The target is the peptide maturation system acyl carrier-related protein.

Target sequence: MVNTEVMNKLDIYTVLVNIFEKRSKINFDENCYLKNENLFESKIMMPARELVLTLYDIEDYFSISIPEDVILSGRFNSFNNIYDIVKKLENSINFN

Starting minibinder sequence: SEEAAAAGNFSPEEKAEKAKIIAKFLKKVEKIMKANKGKPKLVKEIRLILLEFNFIVAANPGMSAENLKKLAEKYMAEIEKEVAAN

A model of the two together, with the target as the first chain:
């Protein structure tokens, strides 16, 4: 019963692990040494289309809109950076 | 030049041309999305194409202005195809 409430109120980290496992076939909780690696570079090499689908999954789940300047500046480029972006945007929506 | 492209060090003229290509592309996409704001599924598809362009550009800082222009033309053609289908 305790696990049911935790699963129904998934935190940002758990949601992102699940989304990235679907889109990249990498479980970042099981492969934590990859969390700071650039998603486009040789250790991961995630296709741009899969990262776009990841971004939309994130926006849909959290009801947020990730600004284009974040993407163009290259900040949406690792598991940990994306976690920090989502955390900030979640807090911003709660204050709107 | 080859050395500038390899290191991502472009002349001021090429840096300005790259920025101009990106700004022109983004401005045109913004106009298309605004013109179609009554069609939210179409706007979402257009934004998907825009985001793919943005990710490729961000991942490839060494891309020449010539190749960036070709990329922008390719992605604009995809957006126009989506608009024409709706």
């Amino acid at each position: 019963m305790v696990n049911t409430e935790v699963m129904n109120k998934l935190d940002i980290y758990t949601v992102l692990v699940n989304i990235f496992e679907k889109r990249s076939k990498i479980n970042f909780d099981e492969n934590c040494y990859l969390k700071n690696e650039n998603l486009f570079e040789s250790k991961i090499m995630m296709p741009a289309r899969e990262l776009v689908l990841t971004l939309y999954d994130i926006e849909d789940y959290f009801s947020i809109s990730i600004p284009e300047d974040v993407i163009l500046s290259g900040r949406f480029n690792s598991f940990n950076n994306i976690y920090d972006i989502v955390k900030k945007l979640e807090n911003s929506i709660n204050f709107n | 030049s080859e050395e500038a492209a390899a290191a991502g060090n472009f002349s001021p003229e090429e840096k300005a041309e790259k920025a101009k290509i990106i700004a022109k592309f983004l401005k045109k996409v913004e106009k298309i999305m605004k013109a179609n704001k009554g069609k939210p599924k179409l706007v979402k598809e257009i934004r998907l194409i825009l985001l793919e362009f943005n990710f490729i550009v961000a991942a490839n800082p060494g891309m020449s202005a010539e190749n960036l222009k070709k990329l922008a033309e390719k992605y604009m053609a995809e957006i126009e195809k989506e608009v024409a289908a709706n």

Every structure and binding outcome described here comes from computational prediction, and none has been measured.

Round 1. The starting design is the first reference. In the binder's third helix, Glu52 only grazes the target's Ala48, Arg49 and Val52. What happens when E52D shortens it?

Result: Predicted affinity falls sharply, and the binder cannot be placed reliably on the target. Aspartate keeps the negative charge, so the cause may be its shorter reach or its lower tendency to form a helix.

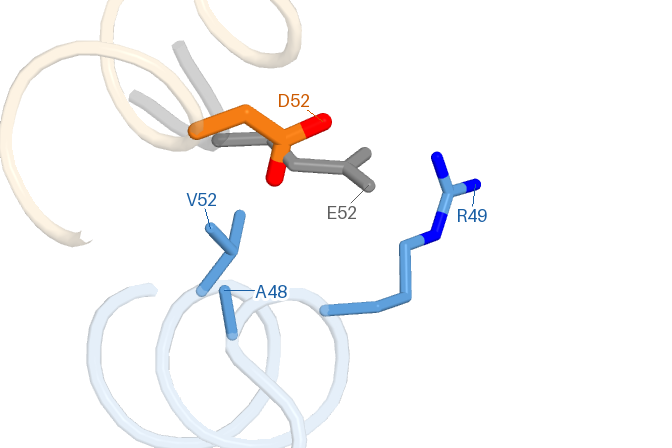
E52D beside target Ala48, Arg49 and Val52, with the old side chain in gray, the new one in orange and target residues in blue. Throughout, dashed lines are the polar contacts of just the one model drawn; some don't hold up in repeat predictions, and the text doesn't count them.

Round 2. Binder Lys44, in the same helix, rests against target Tyr56 and makes a backbone hydrogen bond to it. How does the small polar side chain of K44S compare?

Result: The variant is predicted to bind more weakly, and its position on the target is uncertain. Serine is probably too short to cover the tyrosine ring as lysine does.

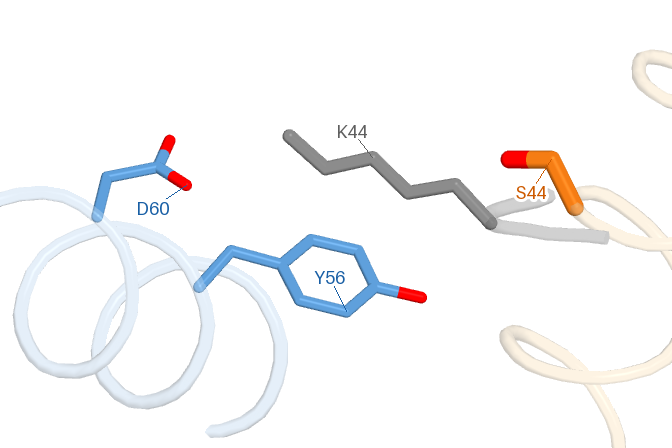
K44S with target Tyr56 and Asp60.

Round 3. What if K44R replaces the same lysine on target Tyr56 with another long, positively charged residue?

Result: Predicted affinity rises substantially, and this design becomes the reference. Binder Arg44 keeps the packing and backbone hydrogen bond with target Tyr56 and adds a salt bridge to target Asp60. Its longer reach and broad guanidinium group probably let it meet the acid while still lying against the ring.

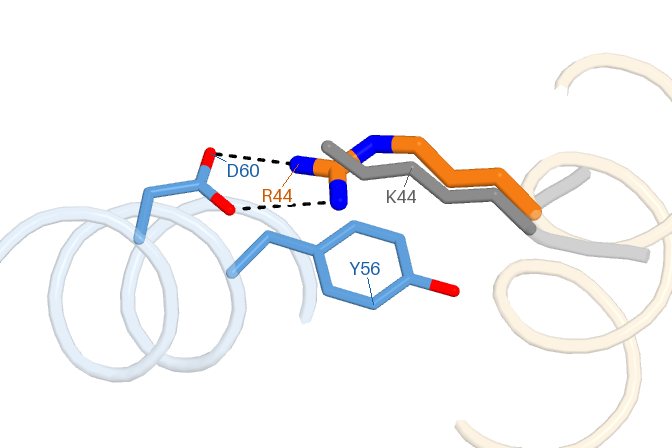
K44R with target Tyr56 and Asp60.

Round 4. Farther along the third helix, binder Ala59 touches Phe40 in a target loop. What does the larger, polar side chain of A59N do?

Result: The modelled interface deteriorates. Binder Asn59 still touches target Phe40, so the contacts alone do not explain this. An amide may be costly to shield from water beside an aromatic ring.

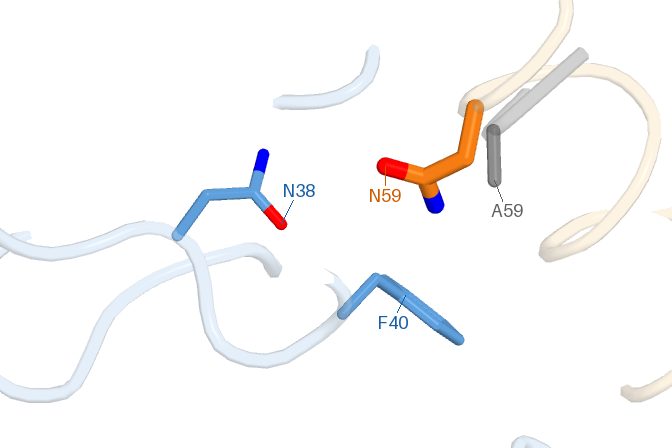
A59N near target Asn38 and Phe40.

Round 5. Phe55, in the binder's third helix, sits in a hydrophobic patch formed by the target's Phe40, Leu51, Val52, Leu55, Ile71 and Phe76. How does F55L, a smaller nonpolar replacement, fare?

Result: The change is predicted to stabilize the complex and joins K44R in the reference. The new leucine touches target Phe40, Leu51, Ile71 and Phe76 but not target Val52 or Leu55, and binder Leu50 loses its packing against target Glu68. The reduced contact does not explain the gain, though leucine may fit the patch with less crowding than a rigid ring.

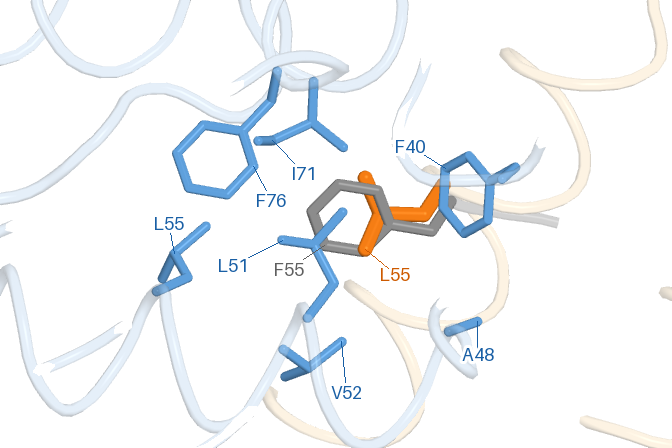
F55L among target Phe40, Ala48, Leu51, Val52, Leu55, Ile71 and Phe76.

Round 6. Binder Arg44 lies on target Tyr56 and pairs with target Asp60. With F55L in place, what follows from returning to lysine through R44K?

Result: The variant is predicted to bind much more weakly. Lysine keeps the contacts with target Tyr56 but loses the salt bridge. Binder Arg47 also loses its hydrogen bond to the backbone of target Ile66, and binder Leu51 and Asn54 part from target Leu55 and Ile71, respectively. As in round 3, the arginine's salt bridge appears important, and it may steady the rest of the helix.

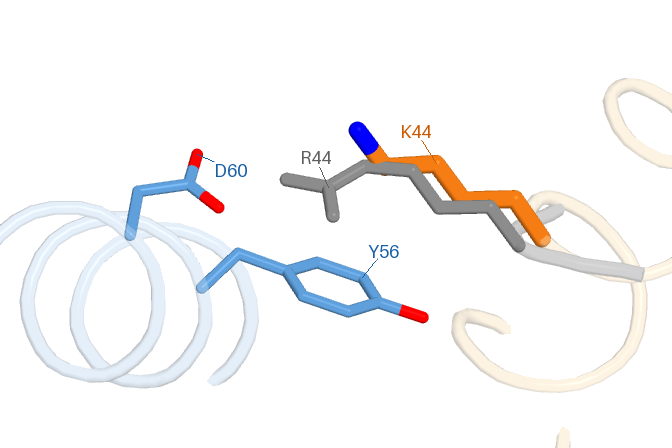
R44K with target Tyr56 and Asp60.

Round 7. Leu51, in the binder's third helix, nestles against Val52, Leu55 and Tyr56 on a target helix. What is the effect of enlarging it with L51W?

Result: The modelled interface deteriorates markedly. Tryptophan keeps target Val52 and Leu55, leaves Tyr56 and reaches the target's Glu68 and Ile71. Binder Arg47 loses its hydrogen bond to target Ile66 and its salt bridge to target Glu68, suggesting that the bulky ring displaces neighboring polar interactions.

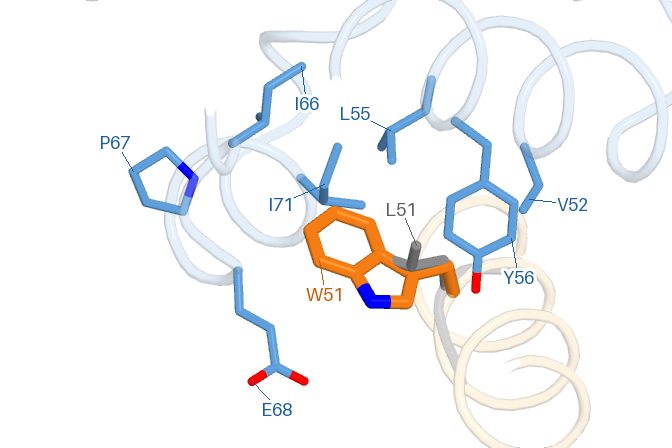
L51W among target Val52, Leu55, Tyr56, Ile66, Glu68 and Ile71.

Round 8. R44M puts a flexible, uncharged chain where binder Arg44 meets target Tyr56 and Asp60. How does the complex respond?

Result: Predicted affinity falls steeply. Methionine finds no lasting contact, and the binder shifts. Binder Arg47 loses target Tyr56, Glu59 and Ile66. In the new position, binder Glu45 forms a salt bridge with target Arg49, while binder Leu55 and Ile56 touch target Leu72 and Phe40, respectively. These gains apparently cannot replace the anchoring that the arginines provide.

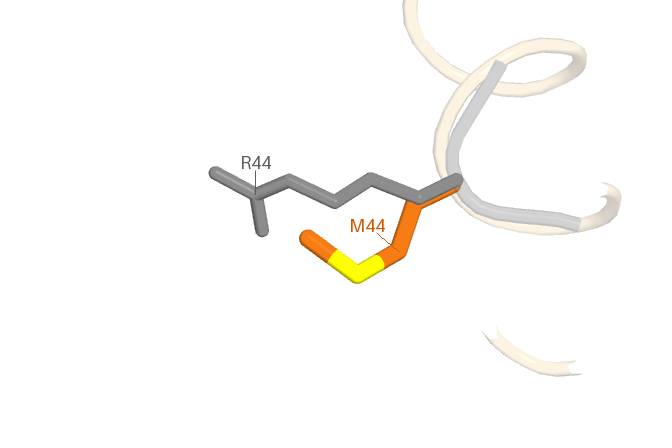
R44M with the old binder laid onto the new pose and no target residue close enough to be drawn.

Round 9. In the current reference, binder Glu52 lies against target Ala48 and Arg49 and forms a salt bridge with the latter. What happens when E52F puts an aromatic ring here?

Result: The change is predicted to destabilize the complex considerably. Phenylalanine touches target Ala48, Arg49 and Val52 but cannot form the salt bridge. Binder Leu48, Leu55 and Ile56 lose their respective contacts with target Arg49, Phe40 and Ala48, so the ring may be wedging the surfaces apart.

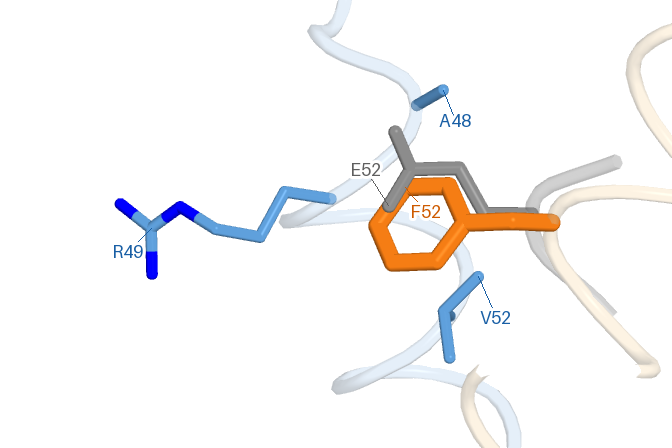
E52F beside target Ala48, Arg49 and Val52.

Round 10. E52I gives the same site, facing target Ala48 and Arg49, a compact, branched hydrophobic residue. How does it compare with glutamate?

Result: Predicted affinity is about the same, and the reference keeps Glu52. Isoleucine touches target Ala48, Arg49 and Val52, and the added packing may offset the missing salt bridge. Phenylalanine reaches the same residues, which points to its size or shape as the problem in round 9.

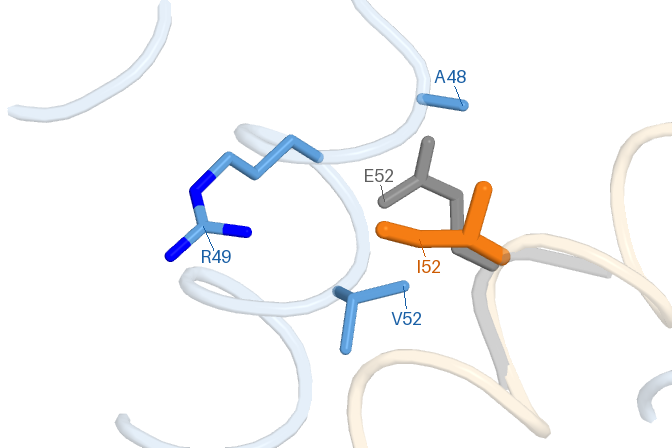
E52I beside target Ala48, Arg49 and Val52.

Round 11. What about E52W, which replaces the glutamate against target Ala48 and Arg49 with the largest aromatic side chain?

Result: This variant is predicted to bind far more weakly. No dependable arrangement of the complex emerges, so new contacts cannot be assigned. Crowding is a plausible cause, as with phenylalanine.

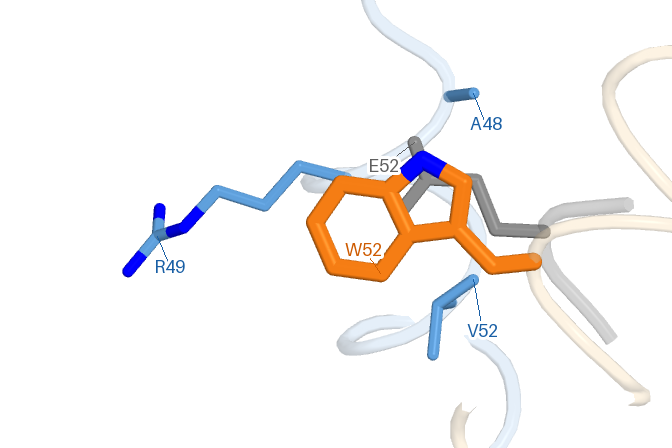
E52W beside target Ala48, Arg49 and Val52.

Round 12. Leu48, in the binder's third helix, contacts target Arg49, Val52 and Tyr56, with a backbone hydrogen bond to the tyrosine. What does the broader surface of L48W bring?

Result: Predicted affinity falls a long way, and the binder's placement becomes uncertain. The space against the target helix may suit leucine's shape and leave little room for a rigid indole ring.

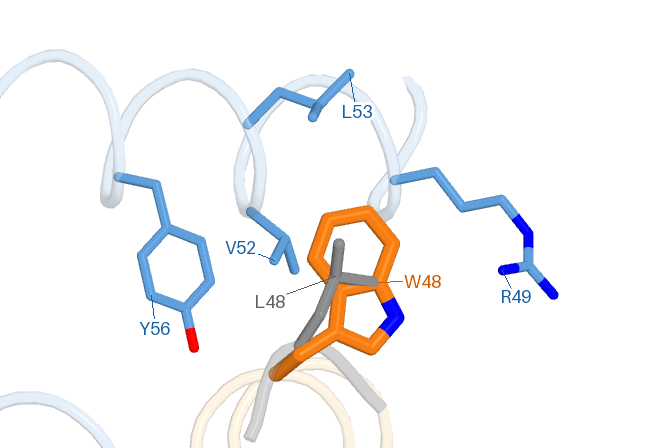
L48W with target Arg49, Val52, Leu53 and Tyr56.

Round 13. Binder Arg44 makes a backbone hydrogen bond to target Tyr56, alongside its packing there and its salt bridge to target Asp60. What happens with R44P?

Result: The change is predicted to destabilize the complex severely, with no trustworthy binding position. Proline cannot supply the salt bridge, and because it lacks a backbone amide hydrogen, it may also disturb the helix.

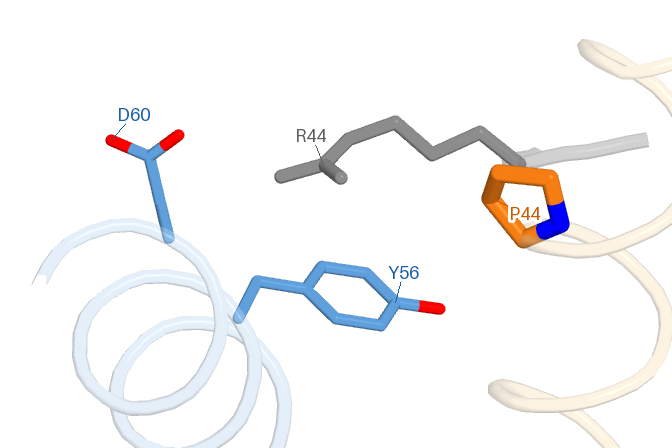
R44P with target Tyr56 and Asp60.

Round 14. L48Q places a polar residue of similar size where binder Leu48 meets target Arg49, Val52 and Tyr56. How does the interface respond?

Result: The modelled interface deteriorates greatly. Glutamine retains target Val52 and Tyr56, including the backbone hydrogen bond, but leaves target Arg49. Binder Glu52 loses its salt bridge to that arginine, and binder Leu55 separates from target Phe40. An amide is probably a poor substitute for leucine on this largely nonpolar surface.

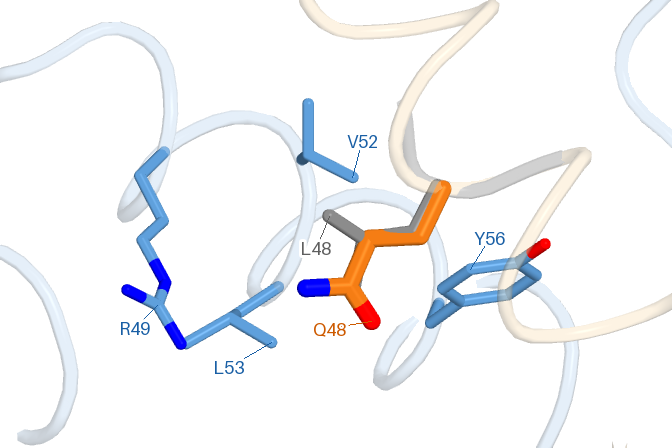
L48Q with target Arg49, Val52, Leu53 and Tyr56.

Round 15. Ala58, in the binder's third helix, touches Leu72 in a target helix. What comes of offering that leucine an aromatic partner through A58F?

Result: Predicted affinity falls. Phenylalanine keeps target Leu72 and reaches Gly74 in the adjoining target loop. However, binder Leu51 loses target Leu55 and Tyr56, and binder Asn54 loses target Ile71. Extra bulk here may prop the helix away from its other partners.

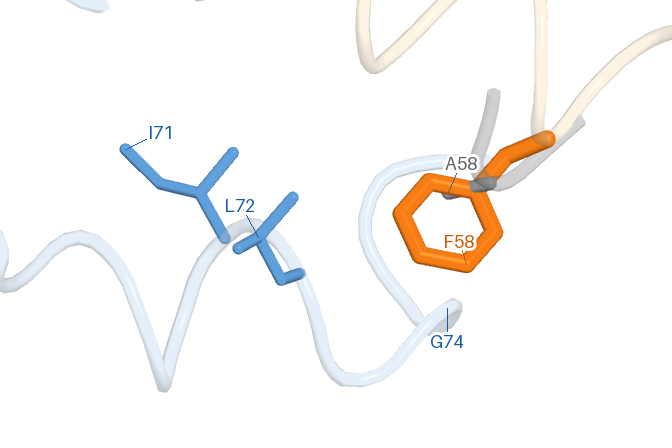
A58F near target Ile71, Leu72 and Gly74.

Round 16. How does L48D fare, putting a short acidic side chain in place of the leucine against target Arg49, Val52 and Tyr56?

Result: The variant is predicted to bind much more weakly. Aspartate hydrogen-bonds to target Tyr56 but keeps none of leucine's packing, and binder Arg44 loses its hold on target Tyr56 and Asp60. Burying a charge here is probably costly, and the disturbance seems to spread to the neighboring helical turn.

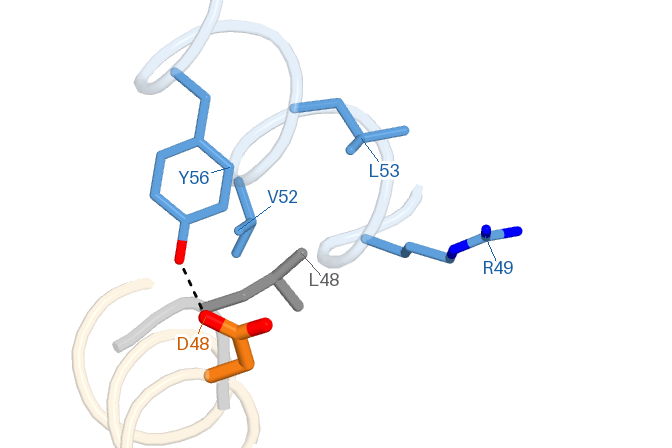
L48D with target Arg49, Val52, Leu53 and Tyr56.

Round 17. Leu50, in the binder's third helix, makes only glancing contact with target Glu68. What does a positive charge do here, introduced by L50K?

Result: The design is predicted to bind more tightly and becomes the reference, carrying K44R, F55L and L50K. Binder Lys50 lies against target Glu68 and forms a salt bridge with it. Binder Arg47 gives up its own bridge to that glutamate and its hydrogen bond to target Ile66, while binder Leu51 loses target Tyr56. Matching the acid with lysine appears to outweigh these losses.

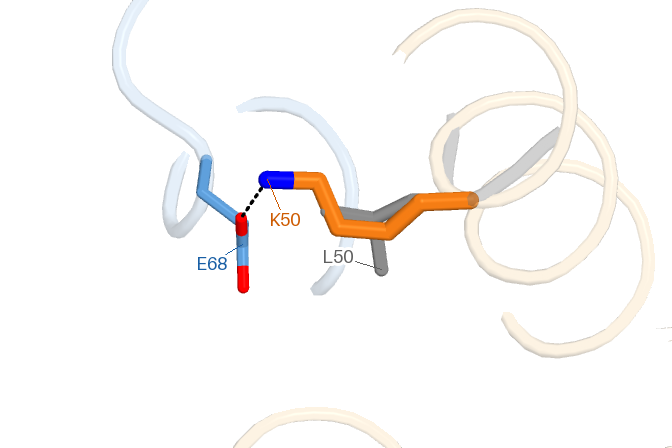
L50K beside target Glu68.

Round 18. In this reference, binder Glu52 touches target Ala48 and Arg49 without a salt bridge. What happens when E52Q turns its acid into an amide?

Result: The modelled interface is about as good as before, and Glu52 stays. Glutamine keeps the same partners. Binder Leu48 gains target Leu53, and binder Leu55 trades target Val52 for Phe40. Together with the isoleucine variant, this suggests that fit matters more than charge at this position.

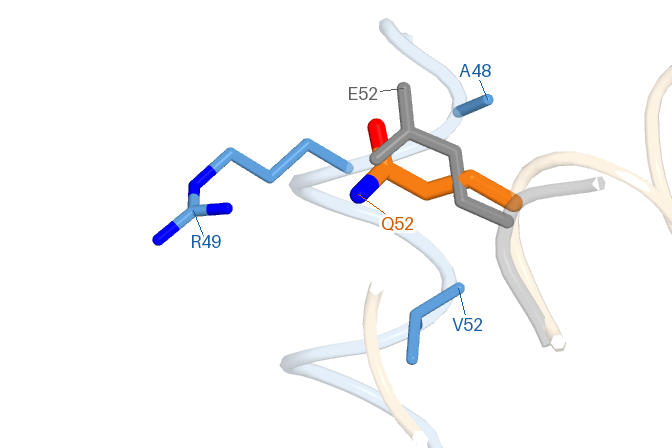
E52Q beside target Ala48, Arg49 and Val52.

Round 19. Binder Arg44 still engages target Tyr56 and Asp60. With binder Lys50 now present, what is the effect of trimming the arginine through R44A?

Result: Predicted affinity falls sharply. Alanine keeps the backbone hydrogen bond to target Tyr56 but loses the packing and the salt bridge. Binder Asn54 gains a hydrogen bond to target Glu68, while binder Leu51 loses target Leu55. The backbone interaction seems insufficient without the arginine side chain.

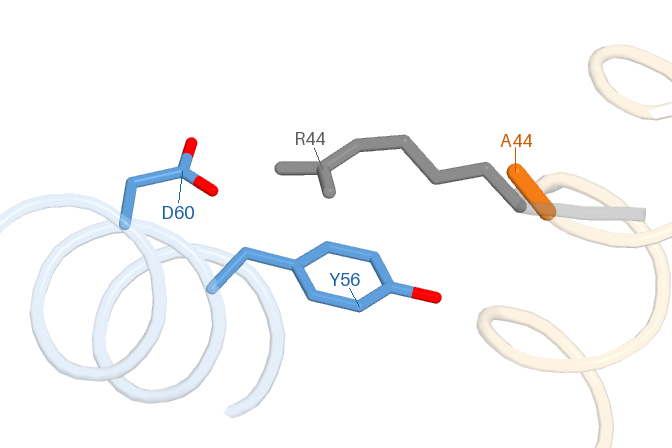
R44A with target Tyr56 and Asp60.

The best design overall is the reference from round 17, which combines K44R, F55L and L50K. It is predicted to bind far more tightly than the starting design, and its interface is modelled with confidence.

Final sequence: SEEAAAAGNFSPEEKAEKAKIIAKFLKKVEKIMKANKGKPKLVREIRLIKLEFNLIVAANPGMSAENLKKLAEKYMAEIEKEVAAN

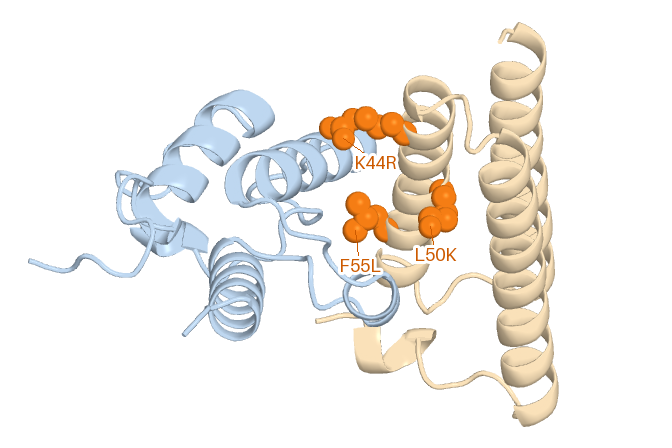
The whole final complex, with the target in pale blue, the binder in pale orange and the side chains that differ from the start as orange spheres.

For this target, the predictions favor a binder helix with moderately sized nonpolar side chains, bordered by positive charges that meet the target's acids. Binder Arg44 outperforms every alternative tried, lying on target Tyr56 and pairing with target Asp60. Binder Lys50 pairs with target Glu68. Binder Arg47 pairs with target Glu59, although no change tests it directly.

In the nonpolar center, the predictions favor leucine at binder positions 48, 51 and 55. The first two cover the target helix around Val52, and the third fits the patch containing target Leu51, Ile71 and Phe76. Alanine is preferred to the larger residues tried at binder positions 58 and 59, opposite target Leu72 and Phe40. Binder position 52 accepts a medium-sized side chain, whether glutamate, glutamine or isoleucine.

The predictions argue against replacing binder Arg44, against the polar residues tried at binder positions 48 and 59, and against aspartate at binder position 52. They also disfavor the aromatic residues tried at binder positions 48, 51, 52, 55 and 58, even where a ring touches more of the target.